Target, a bacterial methylated-DNA--protein-cysteine methyltransferase: MKKQNNQPWYFNTFATQACDVTLVGSDEGLHILHLETGEGKKDGFIIEQDWIEDNARFSDVKQQLIEYFSGSRQDFDLSTPLAPIGTPFQQSVWHALNQIQTGSTCRYMDIANQIHNPKAVRAVGAAIGKNPIPVIIPCHRVVGANGSLTGFAHGIPMKQTLLNLEGVSF

Starting design, a 78-residue minibinder: QPKSLEDLSEDERDELEDVVDDHVAEQSKANKEARPKSAEEFARRIAEREDNPRYYRLALSLLPKLGYDDAFFAELAQ

Predicted structure:
Amino acid sequence: MKKQNNQPWYFNTFATQACDVTLVGSDEGLHILHLETGEGKKDGFIIEQDWIEDNARFSDVKQQLIEYFSGSRQDFDLSTPLAPIGTPFQQSVWHALNQIQTGSTCRYMDIANQIHNPKAVRAVGAAIGKNPIPVIIPCHRVVGANGSLTGFAHGIPMKQTLLNLEGVSF
Amino acid sequence: QPKSLEDLSEDERDELEDVVDDHVAEQSKANKEARPKSAEEFARRIAEREDNPRYYRLALSLLPKLGYDDAFFAELAQ
């Protein structure tokens, strides 16, 4: 995870009904949403020593995530801008994920087609797995053939939880 | 300097995979005549564009593990 330029980064850690969440960002906006599930490839997340704890930052994101995990909210209406960091290709994939409506799913090939790059499906899957702002950028809404959950960077049980909260049965 | 994929840190490995995936995405949109026809040609292009000769052997070792083998590039060039 890479800090861009020398601006300070801030973090805010809080509990939800599903897990602890750490938000990390800067004056540009939110860079990282970490779900402390203890599972998946993102397990072992480290808050860097030069990040500044600021529990007033990203308060709209915090409140709406608490509501989402309680089941009282399904869509986000944030004033904090999203500033995920990644390559231009990764950015195009994450932008396409934002078009998937709550309560809907799509397949990896659908995303590859949406960004006009159907021969790069493996690369699309990799970019989806590297989504730094899960839940809000809805990588959990991409599923495999026959609705297989296939994987999730924070563990398949959390992917199932997110889909269940959004009214999708798997 | 790493001599093989196994010598890379997790961050170095992730960076290399990102570079490879970004190049694949770029080449799949190019004119088919300009597309690389083999994993070896693709690895040479990565090393040249990144100005890093060690990327040639690293990418060449990594590509089949990601499914970007000679069959993939042969189909891409059609």

The site comprises target P88, F89, Q90, R122, A123, A126 and K130 in helices, with E48, T87, H116, N117, K119 and A120 in loops. The binder lays helix 1 across it, while its L66, Y68 and L76 reach toward target R122 and K119. All structures and outcomes here come from prediction, and real binding may differ.

The first round swaps D to E at position 21 and H to F at position 23. In helix 1, D21 forms a salt bridge with target R122 and rests on A123, while H23 has no lasting contact. The binder with both swaps is predicted to underperform the starting design. It has no reliable placement on the target, and either swap could be responsible.

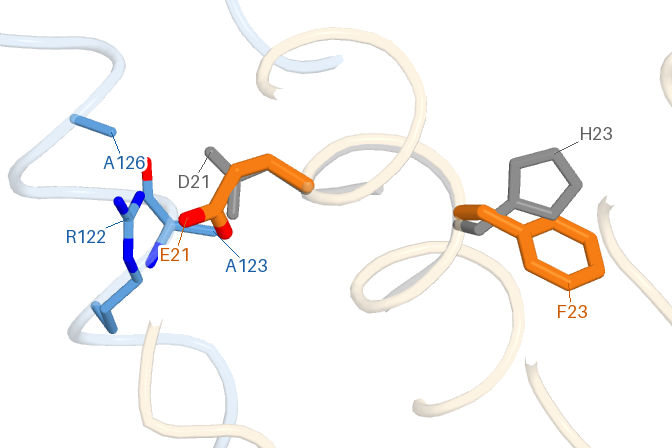
D to E at 21 and H to F at 23, overlaid on the earlier pose near target R122, A123 and A126, with old side chains gray, new ones orange and target residues blue. In every panel, a dashed line is a polar contact in that particular model; the description keeps to bonds found in a majority of the models.

Next comes D to E at position 21 alone, lengthening the partner of target R122. This swap is predicted to be detrimental to binding. The placement is again uncertain. Since the charge is unchanged, the extra methylene may spoil the salt bridge's geometry in this background.

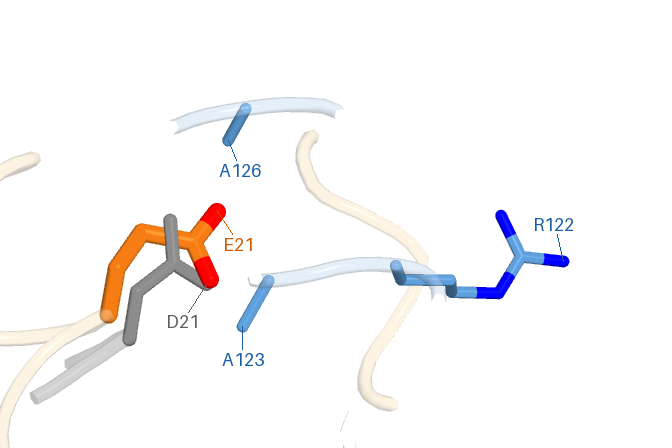
D to E at 21, beside target R122, A123 and A126.

Round three swaps E to L at position 17, S to A at position 28 and F to W at position 72. S28 hydrogen-bonds to target N117, while E17 grazes R122 and F72, in helix 4, grazes K119. Following these swaps, the binder is expected to bind more weakly. No dependable pose emerges. Losing an acid beside a basic surface could hurt, as could the bulky indole.

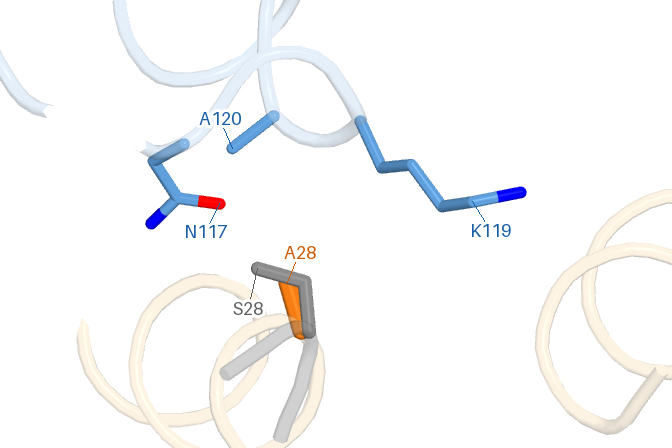
S to A at 28, overlaid on the earlier pose near target N117, K119 and A120.

Round four pairs D to E at position 21 with S to A at position 28, altering the partners of target R122 and N117. This binder is predicted to roughly match the starting design, which remains the current lead. E21 lies against target A123 and A126, and A28 against K119. Binder E17 gains a salt bridge to K130 and R35 meets K119, while D14 and L66 lose contacts. Because E21 alone fares worse, alanine appears to compensate, perhaps by letting the helix settle differently.

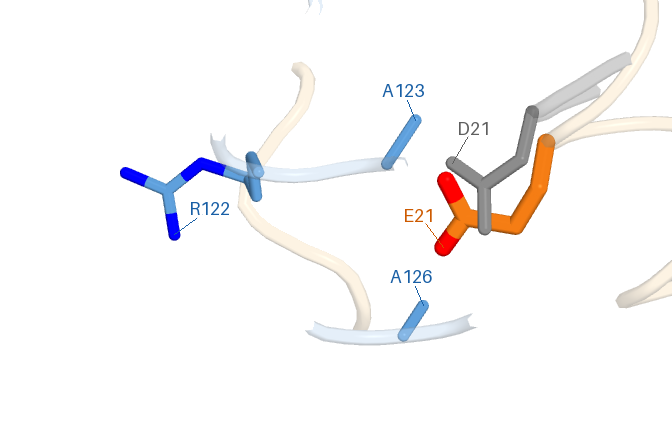
D to E at 21, with target R122, A123 and A126.

Round five swaps E to D at position 17, D to E at position 18 and Y to Q at position 68. E17 brushes target R122, and D18 forms a salt bridge with K130. Y68, in a loop, lies against R122 and hydrogen-bonds to the backbone of A123. The combination is predicted to be detrimental. Its pose is unresolved. Both acids keep their charge, so altered reach or the missing aromatic ring may be the cause.

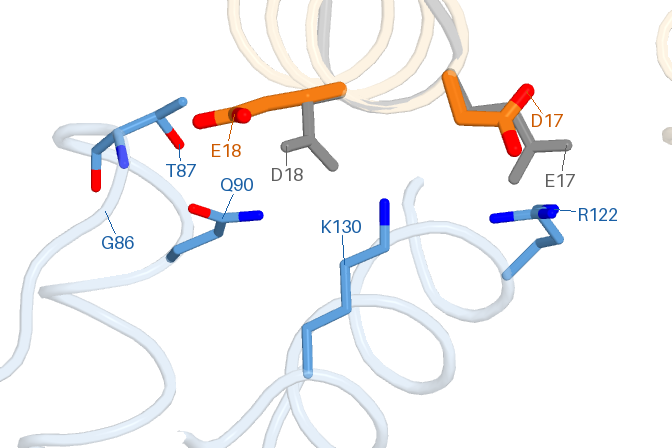
D to E at 18 and E to D at 17, overlaid on the earlier pose near target T87, Q90, R122 and K130.

Round six swaps D to E at position 22, S to A at position 28 and F to Y at position 72. D22 only skims target T87, P88 and F89, S28 bonds to N117, and F72 grazes K119. Following these swaps, the binder is expected to bind more strongly, and it becomes the current lead. E22 lies on target F89 and hydrogen-bonds to its backbone and to T87. A28 nestles against K119 and A120, and Y72 bonds to the K119 backbone. Binder E17 and R35 gain the same contacts as in round four, while D21 loses its salt bridge and L66 loosens from R122. Glutamate's reach and tyrosine's hydroxyl plausibly help, though neither is isolated.

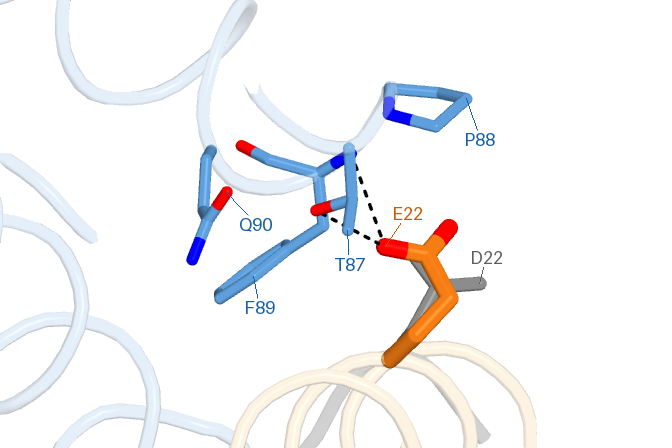
D to E at 22, beside target T87, P88, F89 and Q90.

Round seven swaps D to P at position 18, L to F at position 66 and Y to W at position 68. D18 now engages target Q90 as well as K130, L66 in helix 3 brushes R122, and Y68 holds R122 and A123. This binder is predicted to fall far short of the current lead. It cannot be placed reliably. Proline removes the acid and may distort helix 1, while the larger rings may crowd R122.

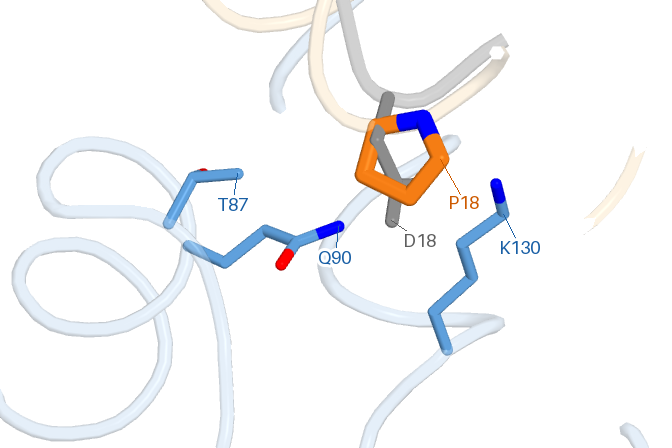
D to P at 18, overlaid on the earlier pose near target T87, Q90 and K130.

Round eight swaps D to I at position 18, E to Q at position 22 and A to E at position 28. These residues meet target Q90 and K130, T87 and F89, and K119 and A120, respectively. The set is predicted to be highly detrimental. No clear pose results. Isoleucine cannot make aspartate's polar bonds, glutamine is a weaker acceptor than glutamate, and position 28 may lack room.

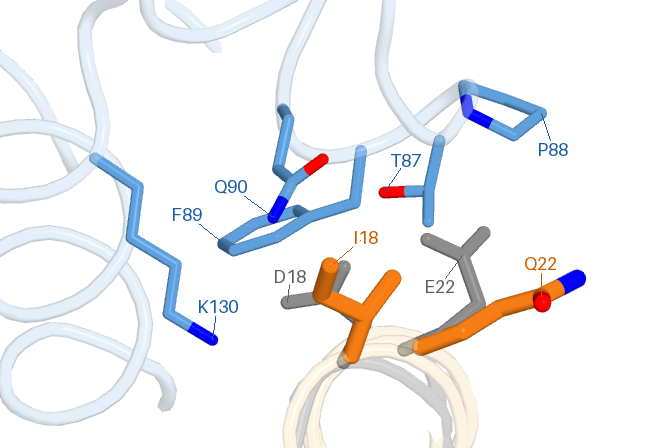
D to I at 18 and E to Q at 22, overlaid on the earlier pose near target T87, F89, Q90 and K130.

Round nine swaps D to H at position 21, A to P at position 25 and A to M at position 28. D21 rests on target A123, and A28 on K119 and A120. A25 sits against F89, its backbone bonding to N117. Following these swaps, binding is expected to be much weaker. The pose is undetermined. A mid-helix proline and added bulk on the contact face are both plausible causes.

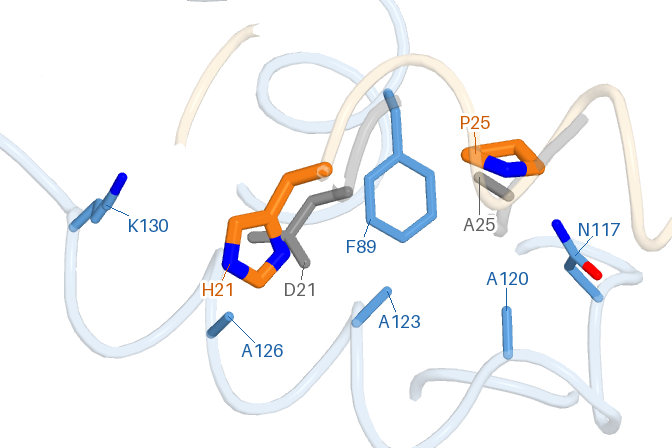
D to H at 21 and A to P at 25, overlaid on the earlier pose near target F89, N117 and A123.

Round ten swaps R to K at position 35, Y to A at position 68 and L to A at position 76. Loop residue R35 touches target K119 despite their like charges, L76 in helix 4 also meets K119, and Y68 holds R122 and A123. This binder is predicted to underperform the current lead badly. Its placement is unreliable. The alanines probably strip away surface that supports the target's long basic side chains.

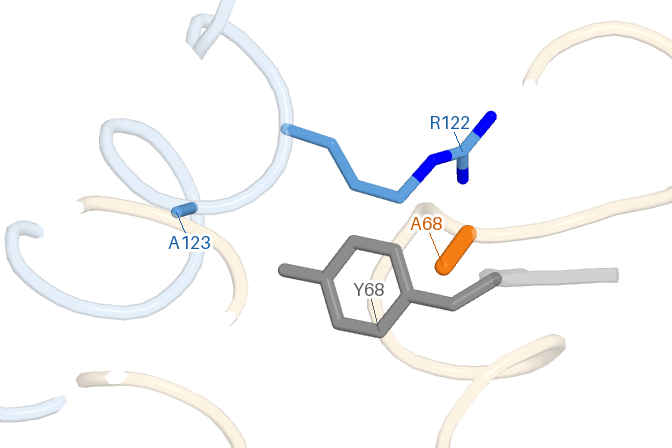
Y to A at 68, overlaid on the earlier pose near target R122 and A123.

Round eleven swaps only A to L at position 28, where the methyl group meets target K119 and A120. Leucine is predicted to be strongly detrimental. No trustworthy pose remains. The space probably admits only small residues, which fits the serine and alanine designs as well as the poor showing of those with glutamate or methionine.

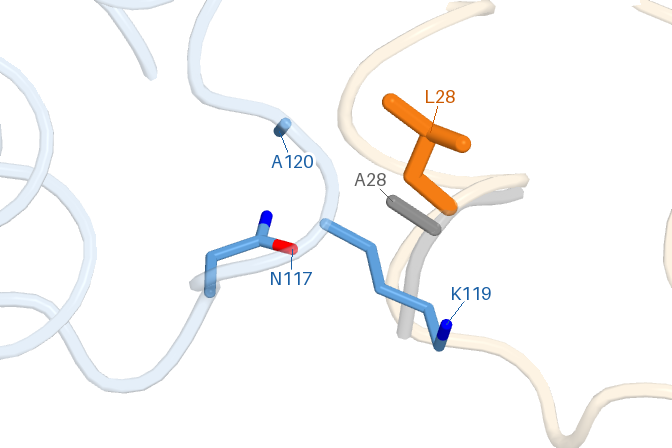
A to L at 28, overlaid on the earlier pose near target N117, K119 and A120.

Round twelve swaps K to S at position 3, in a loop without steady target contact, and L to F at position 76, which lies against target K119. Following these swaps, the binder is expected to bind more strongly, and both are carried forward. S3 stays off the target and F76 only skims K119, so the contacts do not explain the gain.

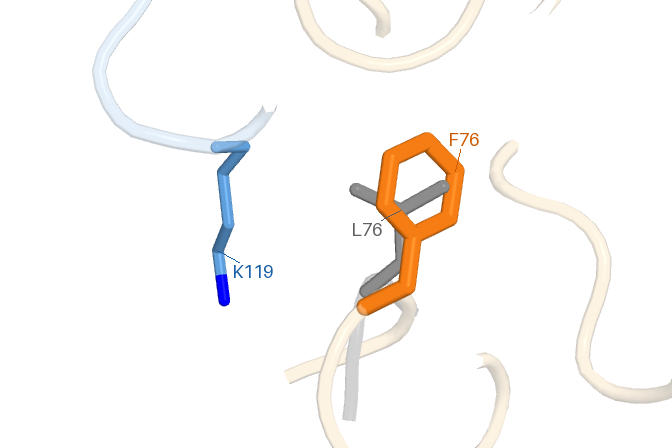
L to F at 76, beside target K119.

Round thirteen swaps D to R at position 11, a helix 1 residue with no lasting target contact. The binder with this swap is predicted to outbind the current lead, and replaces it. R11 just brushes target K2, while binder D14 regains a backbone hydrogen bond to K130. The benefit may be indirect, perhaps from easing charge repulsion within this very acidic helix.

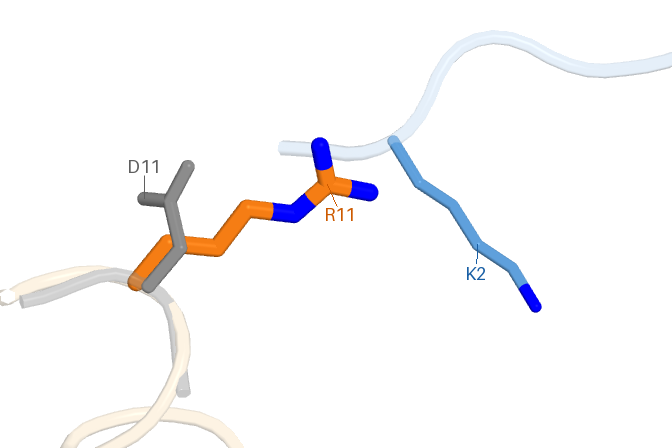
D to R at 11, near target K2.

Round fourteen swaps E to R at position 15, D to E at position 21 and S to T at position 38. Only D21 has a steady contact, with target A123. The set is predicted to be beneficial, and all three swaps are kept. E21 shifts onto target A126, while R15 and loop residue T38 stay clear. Binder D14 loses its bond to K130, and E22 fits less closely against T87. These contacts leave the gain unexplained. With R122 already released, position 21 may now tolerate the longer acid.

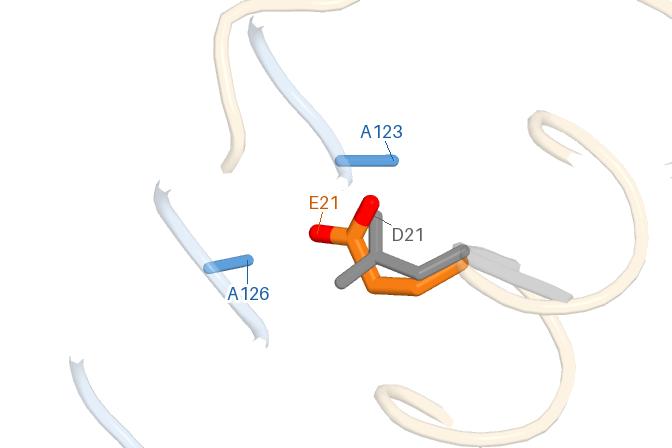
D to E at 21, beside target A123 and A126.

Round fifteen swaps Q to G at position 1 and R to S at position 54, in helix 3, neither in steady contact with the target. Following these swaps, the binder is expected to bind about as strongly as before, and the current lead stays. Both new residues remain off the interface, which probably explains the indifference.

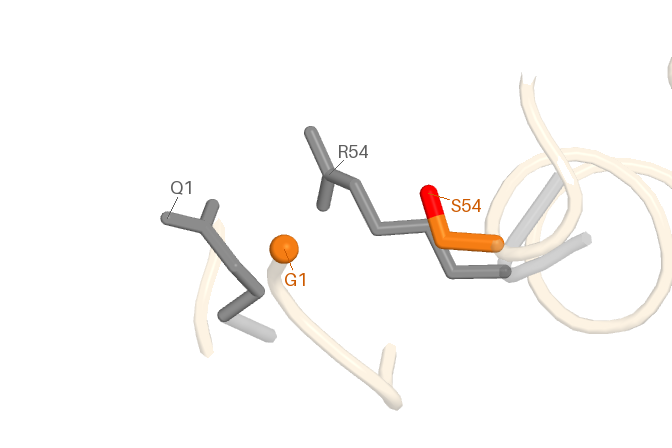
Q to G at 1 and R to S at 54, with no target residue close enough to draw.

Round sixteen swaps R to S at position 54, Y to F at position 72 and F to L at position 76. R54 is off the interface, Y72 now rests on target R122, and F76 skims K119. This binder is predicted to underperform the current lead. F72 loses touch with the target, and binder L66 and E75 lose backbone hydrogen bonds to R122 and K119. L76 meets K119 and E21 gains A123, evidently without compensating. Since S54 seems harmless in round fifteen, the helix 4 swaps are the likelier cause.

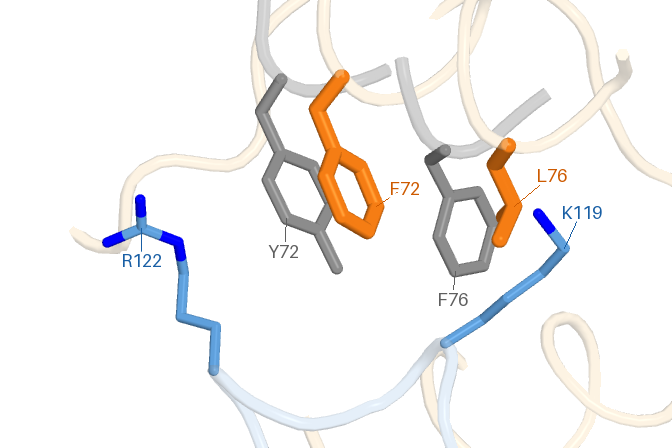
F to L at 76 and Y to F at 72, with target K119 and R122.

Round seventeen swaps E to K at position 22, A to E at position 28 and F to L at position 76. E22 bonds to target T87 and F89, A28 meets K119 and A120, and F76 skims K119. Together they are predicted to be severely detrimental. The binder has no dependable pose. Lysine cannot accept hydrogen bonds as glutamate does, and position 28 is probably overcrowded again.

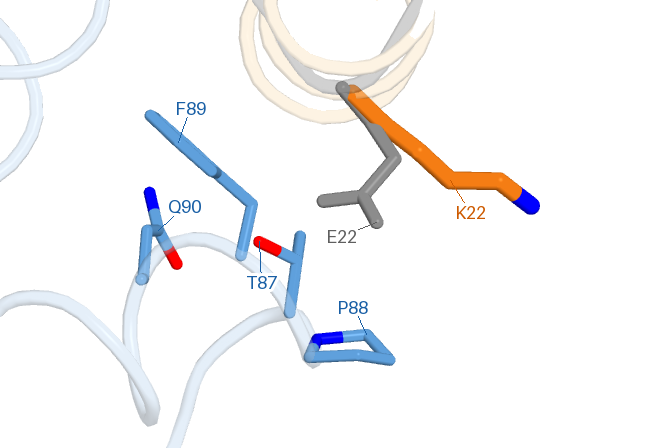
E to K at 22, overlaid on the earlier pose near target T87, P88, F89 and Q90.

The best design is the lead from round fourteen: QPSSLEDLSERERDRLEDVVEEHVAEQAKANKEARPKTAEEFARRIAEREDNPRYYRLALSLLPKLGYDDAYFAEFAQ

It carries S3, R11, R15, E21, E22, A28, T38, Y72 and F76, and is predicted to bind far better than the start, with a confidently modelled interface. In this complex, binder R11 forms a salt bridge with target E48.

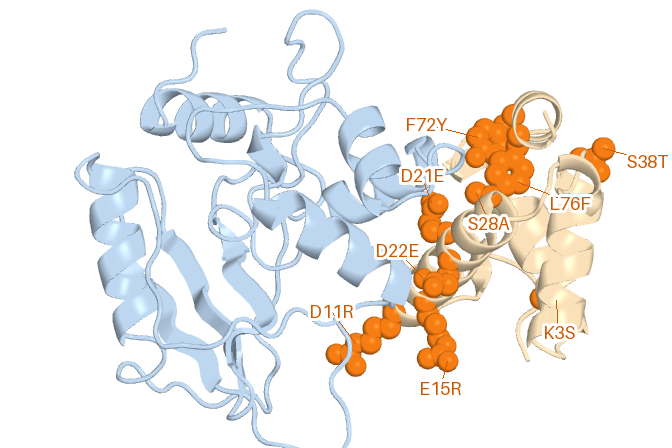
The final complex, with the target pale blue, the binder pale orange and side chains that differ from the start as orange spheres.

The predictions favor a binder whose first helix presents acids at 17 and 18 to target K130, with D18 also bonding to Q90, and glutamate at 22 to reach T87 and the F89 backbone. Arginine is preferred over aspartate at 11, while the better acid at 21 depends on the background. Small residues suit 25 and 28, where the helix runs close to target F89, N117, K119 and A120. Tyrosines at 68 and 72 flank target R122, and phenylalanine accompanies the better designs at 76. The clearest thing to avoid is bulk at 28. On evidence from combined swaps, the predictions also disfavor proline within helix 1, losing the acids at 17, 18 or 22, and replacing either tyrosine.